Redesigning a minibinder against a fibronectin type III domain

A tryptophan, set on a beta strand with a glutamate two residues along, was the landmark of this binding site. It belonged to a fibronectin type III domain-containing protein from Caldanaerobacter subterraneus subsp. tengcongensis, and its partner was a minibinder of 73 residues. All structures and binding effects described here were computed, and none was measured.

Target sequence: MTVPDEPVGFWVESIPGNDHTLLLTWSETKGAKYYEIYLVSDSTYKFIASTDKLEYYVTNLSPNTKYTFALIAVNELGPSNFVTASSTTDRGGHHHHHH

Starting binder sequence: MYSTDHLGKSPEINENGEDVIVHRFILRKAGIELPFTVEYSAYASSDEAHKIVRKAINEHRKELDALVAAAAQ

The two are predicted to dock like this:
């Protein structure tokens, strides 16, 4: 028995019309009991959440801003390696550019 | 460590005249970059679209592993 394999299929999607949220999705990971999600900033990792699901909505983000997240799978022996993924939130202020 | 950078998406019309959504990615490992795109029907459900994208990422991961292995030789 070993720590989980590193997650696969991890990517981040912007949500049209929602400039403060990004959707994280990934594939089921062999050996995982659950996953941990981190925000990557300036070579630091800030814990966001744990989940046993294959998706997570990260909220309270800034519009038109690139974010990078790290994901691990975890079991009773410990964590997998990290993988990262990034994307950019939708543009804010959709209404103020109407000329 | 694998890194998946989603550069953006755009609506397009493919060579068959079909409305599609095209996503652009860069997959990275060990200093090697592998850019790729994924397309699916503009009318696909969210679940279908996500499955197509994850499958494409998983397939390109295999290609990137081969490139990394070749560079290490």
């Amino acid at each position: 028995m070993t720590v989980p394999d590193e997650p696969v299929g991890f990517w981040v999607e912007s949500i049209p019309g929602n400039d403060h949220t990004l959707l994280l999705t990934w594939s089921e990971t062999k050996g995982a009991k659950y996953y941990e999600i981190y925000l990557v900033s300036d070579s630091t990792y800030k814990f966001i959440a744990s989940t046993d699901k294959l998706e997570y909505y990260v909220t309270n983000l800034s519009p038109n801003t690139k974010y990078t997240f790290a994901l691990i799978a975890v079991n009773e022996l410990g964590p997998s390696n990290f993988v990262t993924a990034s994307s950019t939130t939708d543009r804010g202020g959709h209404h103020h550019h109407h000329h | 460590m694998y890194s998946t950078d989603h550069l953006g998406k755009s609506p397009e019309i493919n060579e068959n005249g079909e409305d599609v959504i095209v996503h652009r990615f860069i997959l990275r490992k060990a200093g090697i970059e592998l850019p790729f795109t994924v397309e699916y029907s503009a009318y696909a459900s969210s679940d279908e679209a996500h499955k197509i994208v994850r499958k494409a990422i998983n397939e390109h991961r295999k290609e990137l592993d081969a490139l990394v292995a070749a560079a290490a030789q």

In the starting model, the tryptophan, target W11, was surrounded by binder H6 from the first strand, H23 and F25 from the second, and H50, V53 and I57 from the helix. The binder's first strand and the loop before it ran alongside a target strand, making backbone hydrogen bonds with T84 and S86. Salt bridges joined binder D5 to target K66, binder K9 to target E13, and binder R61 to target E6. Each round made one substitution in the working design, meaning the best design up to that point, and was judged against it.

Round 1. H50->L, on the binder's helix, was predicted to bind worse. The histidine had rested against target W11 while hydrogen bonding to target E13. Leucine kept the tryptophan contact and reached target T25, but it had no polar group to offer the glutamate. Nearby, binder H6 gained contacts with target V12 and E13 and stopped leaning on S87. The result suggested that a position between an aromatic ring and a carboxylate was better served by a side chain able to engage both. H50 stayed.

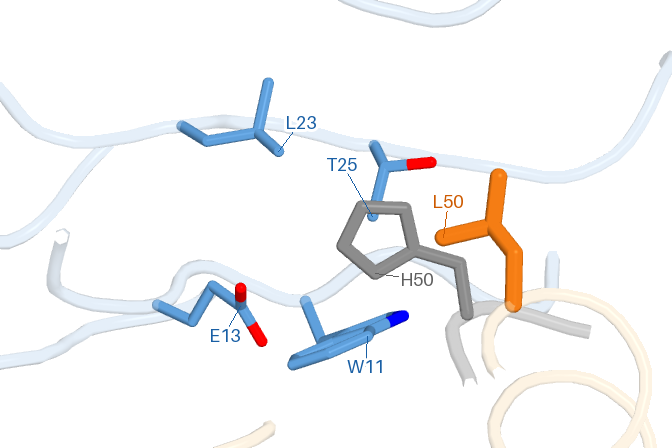
H50->L near target W11, E13, L23 and T25, with the old side chain in gray, the new one in orange and the target's residues in blue. These views use one predicted model apiece and draw its polar contacts as dashes; the description keeps to bonds found in a majority of the models.

Round 2. K9->I, on the binder's first strand, gave a predicted loss. Lysine had formed a salt bridge with target E13, whereas the shorter, uncharged isoleucine only grazed target S14. A charge pair had been given up with almost no hydrophobic contact in return, which probably accounted for the outcome. The working design kept its lysine.

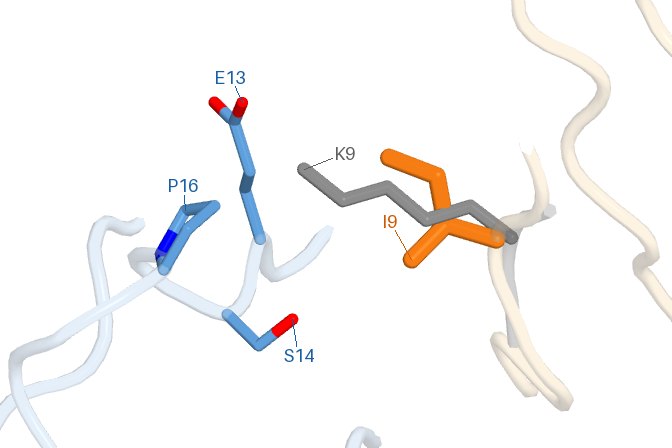
K9->I with target E13, S14 and P16.

Round 3. D5->F, on the same strand, was predicted to be deleterious. The aspartate had served two purposes, pairing with the positive charge of target K66 and hydrogen bonding to target S86. Phenylalanine could do neither and merely brushed those residues. Binder M1 picked up a contact with target T84, but this apparently did not make up for placing a nonpolar ring in a polar spot. D5 was retained.

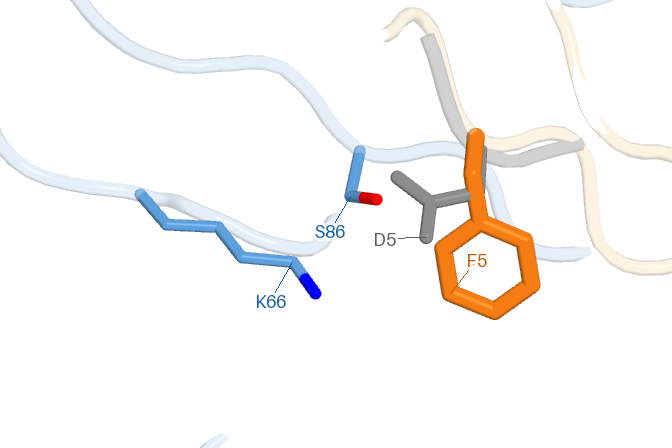
D5->F beside target K66 and S86.

Round 4. With I57->F in the helix, the design was expected to be a much weaker binder. Both side chains lay against target G9 and W11, so the visible differences were among the neighbors. Binder H50 lost its hydrogen bond to target E13, binder R54 lost contact with target G9, and binder H6 gave up its packing against target S87 while gaining a hydrogen bond to the V12 backbone. The larger, rigid ring may have disturbed the seating of the helix. The substitution was discarded.

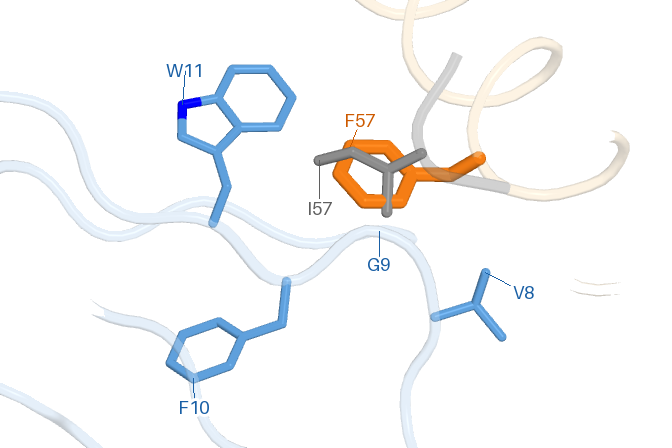
I57->F facing target V8, G9, F10 and W11.

Round 5. Y2->W, in the binder's N-terminal loop, brought a large predicted loss. Tryptophan preserved the backbone hydrogen bond with target T84 but not the tyrosine's contact with target E6, and binder R61 no longer hydrogen bonded to the backbone of target P7. These modest differences did not by themselves explain so large an effect. The bulky double ring may simply have been hard to accommodate there. Tyrosine remained in place.

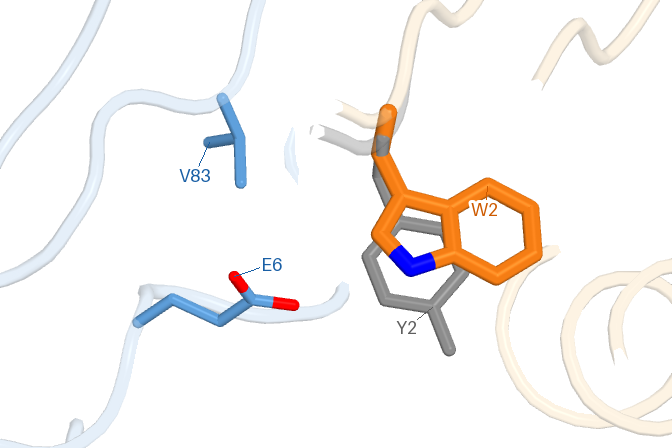
Y2->W near target E6 and V83.

Round 6. H6->G, on the first strand, was predicted to bind worse. The histidine had lain against target W11 and S87 and hydrogen bonded to S87. Glycine kept only the backbone pairing with target S86. Binder H50 gained a contact with target E13 and binder R54 a hydrogen bond to target T25, without rescuing the design. The side chain therefore seemed to contribute in its own right, although glycine's flexibility could also have loosened the strand. H6 was kept.

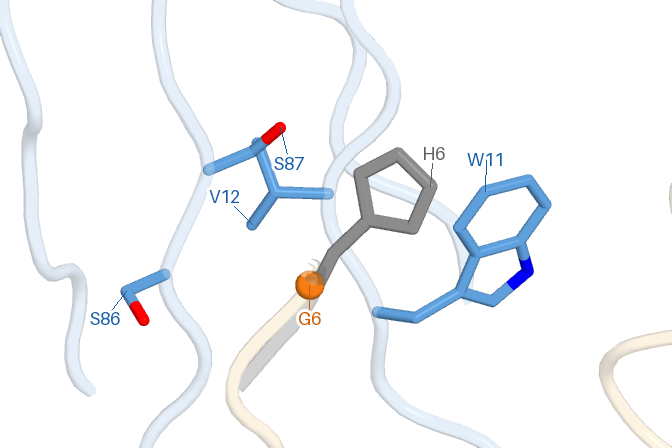
H6->G with target W11, V12, S86 and S87.

Round 7. V53->W, in the helix, was predicted to be severely damaging. Valine had sat against target W11, among the other side chains gathered around that ring. The variant could not be placed on the target with confidence, so no new contacts could be read from it. A reasonable inference was that a space suited to valine had no room for the largest amino acid. The working design was unchanged.

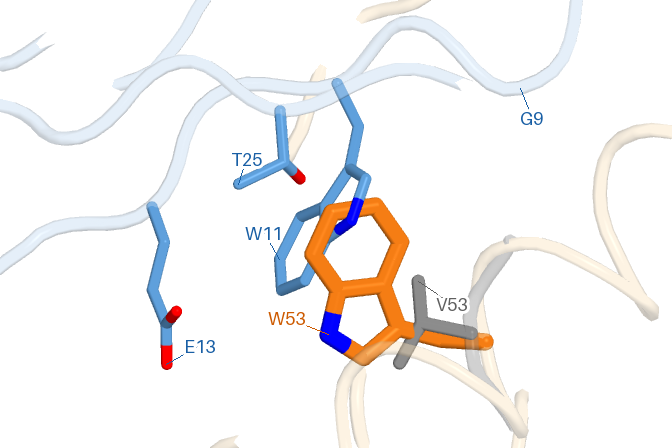
V53->W, with the variant overlaid on the earlier design's pose, near target G9, W11, E13 and T25.

Round 8. S46->R, near the start of the helix, was predicted to bind better. The short serine had made no consistent contact with the target. Arginine was long enough to reach target E55 and form a salt bridge, and no existing contact was lost. The benefit probably came from extending the interface to a polar patch that the binder had not yet used. R46 became part of the working design.

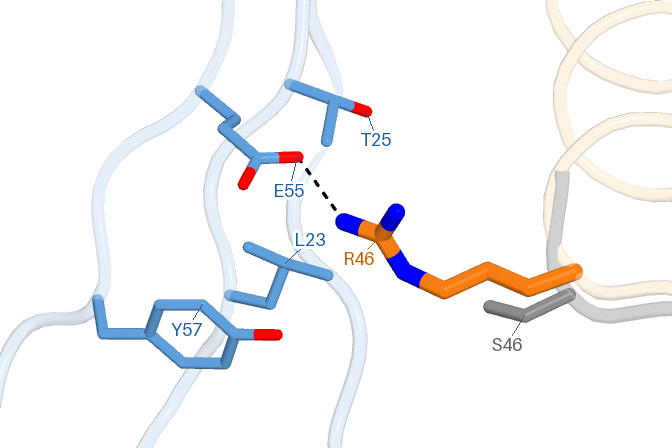
S46->R facing target L23, T25, E55 and Y57.

Round 9. D5->K, on the first strand, was predicted to be strongly deleterious. The salt bridge with target K66 and the hydrogen bond to target S86 both disappeared, and the new lysine put a positive charge close to that of K66. A hydrogen bond gained between binder H6 and the target V12 backbone did not offset this. Read alongside round 3, the result fitted a simple electrostatic picture: removing the attraction was costly, and replacing it with repulsion was more so. Aspartate stayed.

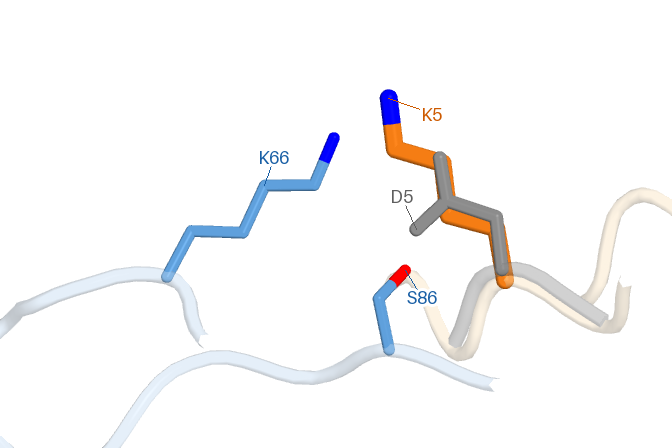
D5->K beside target K66 and S86.

Round 10. R46->M was expected to make a far weaker binder. Methionine, though long and flexible, carried no charge to pair with target E55 and found no lasting contact from this helix position. Binder S3 also lost its hydrogen bond to target T84. Length alone was evidently insufficient, which pointed to the arginine's charged, hydrogen-bonding tip as the useful part. R46 was retained.

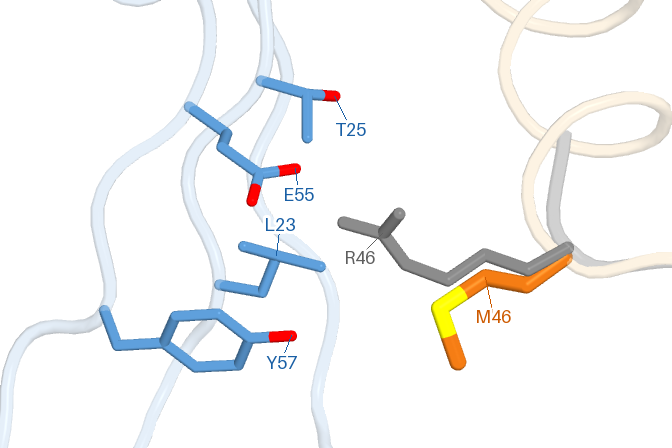
R46->M with target L23, T25, E55 and Y57.

Round 11. M1->I, at the binder's N-terminus, was predicted to be neutral. Methionine had rested on target F82, while isoleucine made only glancing contact with target Y45, F82, V83 and T84. Elsewhere, binder R61 gained packing against target E6. Either these changes balanced or the exact fit of the terminal side chain mattered little. With no clear advantage to the substitution, M1 stayed.

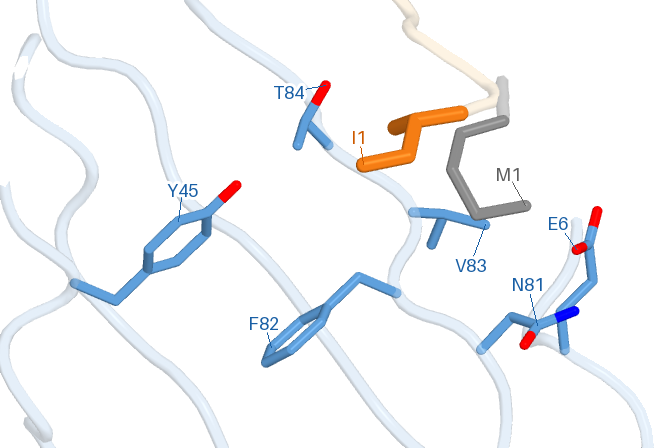
M1->I among target E6, Y45, N81, F82, V83 and T84.

Round 12. For H6->L, the predicted loss was large. Leucine still lay against target W11 and S87, and the strand's backbone still paired with target S86, but the hydrogen bond to S87 was gone. This suggested that filling the space could not replace the histidine's polar ring. The contacts did not explain why leucine cost more than glycine had, though a nonpolar group covering polar atoms was one possibility. The substitution was not adopted.

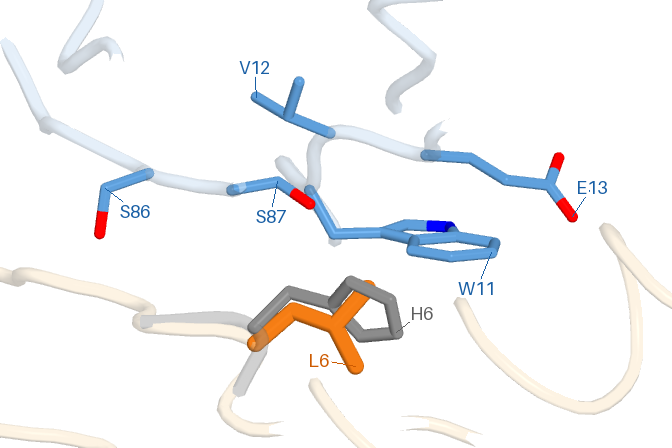
H6->L near target W11, V12, E13, S86 and S87.

Round 13. H23->R, on the binder's second strand, was predicted to be advantageous. Like the histidine, arginine lay against target W11, and it also formed a salt bridge with target E13, while binder K9 lost its own bridge to that glutamate. Binder H6 gained contact with target E13, a hydrogen bond to the V12 backbone, and another from its own backbone to S87. It no longer leaned on S87, and binder T4 lost contact with target A85. Arginine plausibly suited the site because its flat, charged tip could serve an aromatic ring and a carboxylate together. R23 was carried forward alongside R46.

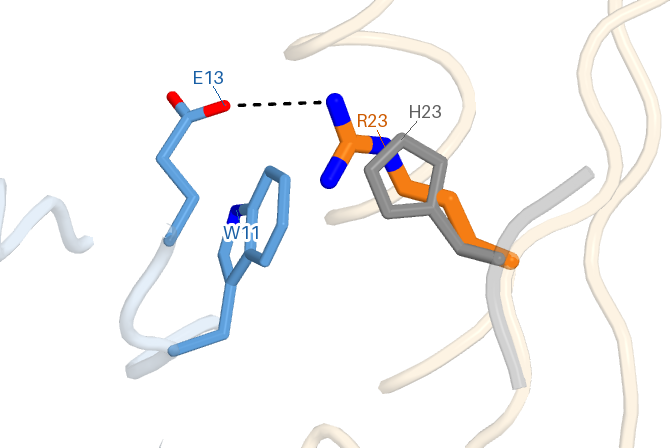
H23->R with target W11 and E13.

Round 14. The H6->Y variant was expected to be a weaker binder. Tyrosine made contact with target W11, E13 and S87 and preserved the backbone pairing with S86, but the hydrogen bonds to target S87 and the V12 backbone were lost. Even an aromatic ring with a hydroxyl group was therefore no replacement. Glycine, leucine and tyrosine had all lacked the histidine's hydrogen bonding to S87, suggesting that the placement of its ring nitrogens mattered. H6 remained.

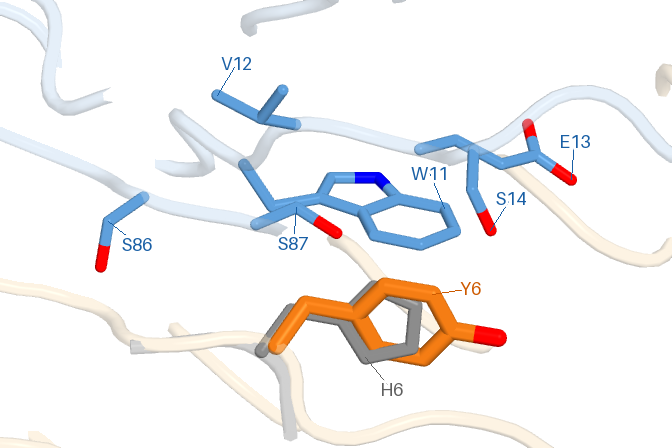
H6->Y among target W11, V12, E13, S14, S86 and S87.

Round 15. L67->M, late in the helix, was predicted to be tolerated, with essentially no change in binding. Neither side chain made any regular contact with the target. That was consistent with exchanging two similar hydrophobic residues away from the interface, and the working design kept leucine.

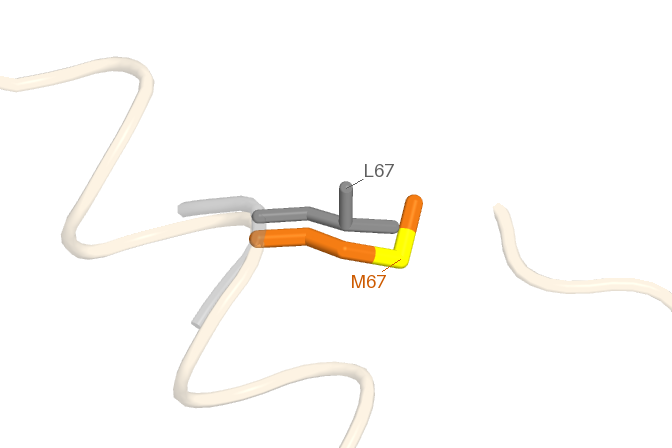
L67->M, with no target residue close enough to be drawn.

Round 16. Y2->L, in the N-terminal loop, produced a predicted gain. Leucine kept the backbone hydrogen bond with target T84 but gave up the tyrosine's contact with target E6. Binder T4 regained its packing against target A85, while binder M1 lost a contact with target V83 and binder R61 its hydrogen bond to the target P7 backbone. The E6 and P7 contacts had also vanished with tryptophan in round 5, with the opposite outcome, so their loss could not explain both results. A less bulky side chain may have let the neighboring strand settle better, but the contacts left the cause uncertain. L2 joined R23 and R46 in the working design.

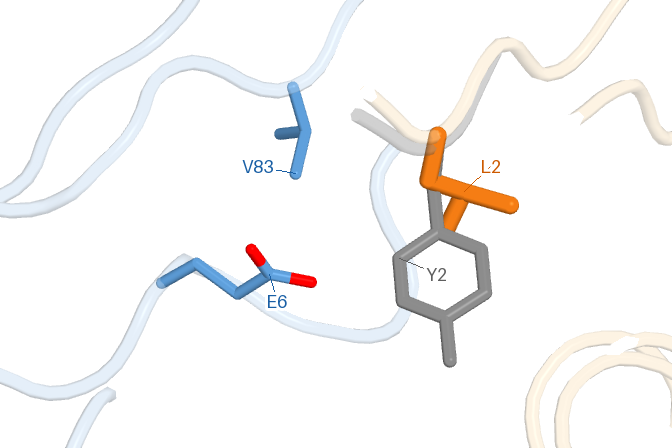
Y2->L near target E6 and V83.

Round 17. V53->E was predicted to bind far worse. In place of the valine's nonpolar contact with target W11, it introduced a charged side chain on the helix, and modelling yielded no reliable arrangement of the complex. Burying a carboxylate beside the tryptophan would probably have carried a heavy desolvation cost. Together with round 7, this suggested that the position needed to be both small and hydrophobic. V53 was kept.

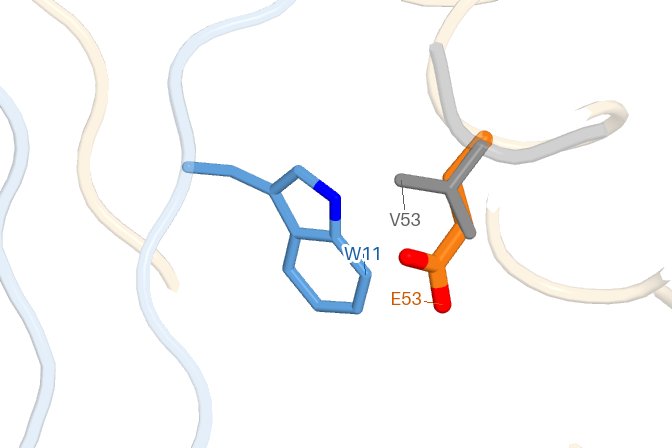
V53->E, with the variant overlaid on the earlier design's pose, beside target W11.

Round 18. L2->F was predicted to bind about as well as the working design. Phenylalanine maintained the backbone hydrogen bond with target T84 and added contact with target V83. Binder S3 moved against target T84, while binder T4 lost its contact with target A85. Since a ring was acceptable here, aromatic character was unlikely to have been the drawback of tyrosine or tryptophan; their greater size or their polar groups were more plausible causes. Leucine stayed.

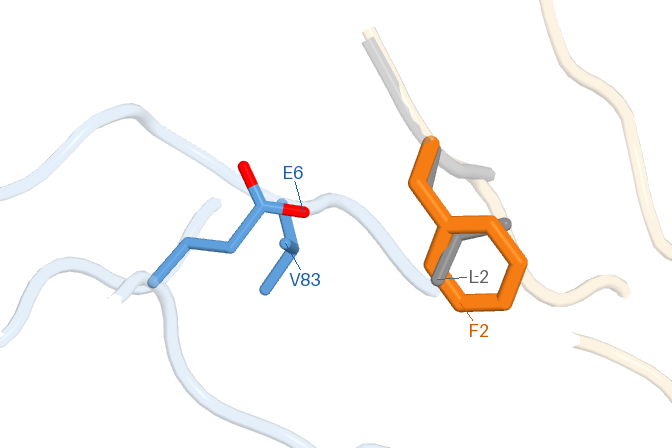
L2->F near target E6 and V83.

Round 19. R46->F, on the helix, was predicted to be highly damaging. In the working design's model, the arginine now hydrogen bonded to target Y57 rather than pairing with E55. Phenylalanine exchanged that bond for nonpolar contact with target L23. Binder M1, R23 and H50 gained contacts with target T84, E13 and T25, respectively, and binder H6 lost its contact with target E13. As with methionine, the outcome suggested that this position needed a long polar side chain, even though hydrophobic contact was available. R46 stayed.

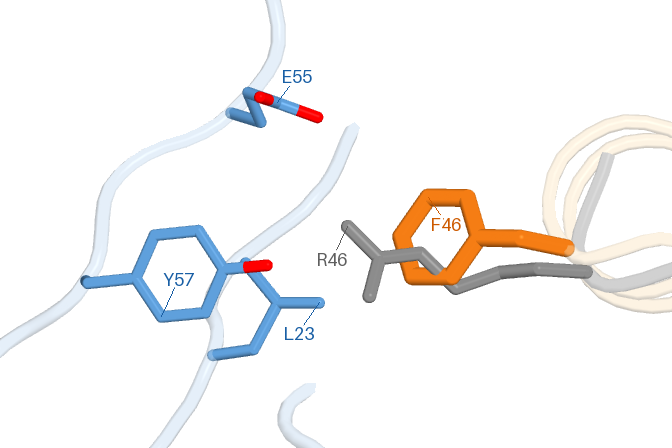
R46->F facing target L23, E55 and Y57.

The best design overall was the one reached in round 16, carrying Y2->L/H23->R/S46->R. It was predicted to bind far better than the starting design, and its interface was modelled with confidence.

Final binder sequence: MLSTDHLGKSPEINENGEDVIVRRFILRKAGIELPFTVEYSAYASRDEAHKIVRKAINEHRKELDALVAAAAQ

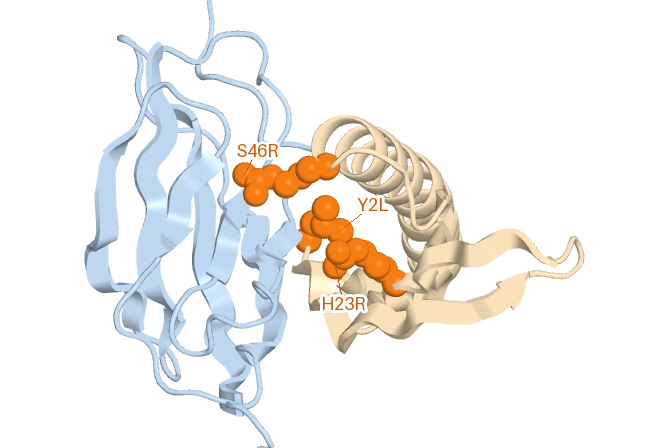
The whole final complex, with the target in pale blue, the binder in pale orange and the side chains that differ from the start as orange spheres.

Taken together, the predictions favored a binder that enclosed target W11 closely and paired its backbone with target T84 and S86. On the helix, they favored compact hydrophobic side chains against the tryptophan, V53 and I57. Larger rings at either position, or a negative charge at 53, brought large predicted losses. Binder F25 also lined the tryptophan, and binder R54 and R61 engaged the target around G9 and E6, but these positions were never varied.

Where target W11 met E13, the preference was for side chains that combined packing with polar bonding: histidine at binder positions 6 and 50, and arginine at 23. Binder K9 was preferred to isoleucine while it supplied the salt bridge to E13. Farther out, the predictions favored aspartate at binder position 5, opposite target K66, and arginine at 46, within reach of target E55 and Y57. Leucine or phenylalanine suited position 2, and positions 1 and 67 accepted the conservative changes tried. The substitutions to avoid, on these predictions, were those that traded a salt bridge or hydrogen bond at these polar sites for hydrophobic bulk, put a positive charge beside target K66, placed tryptophan at binder position 2, or crowded the helix against target W11.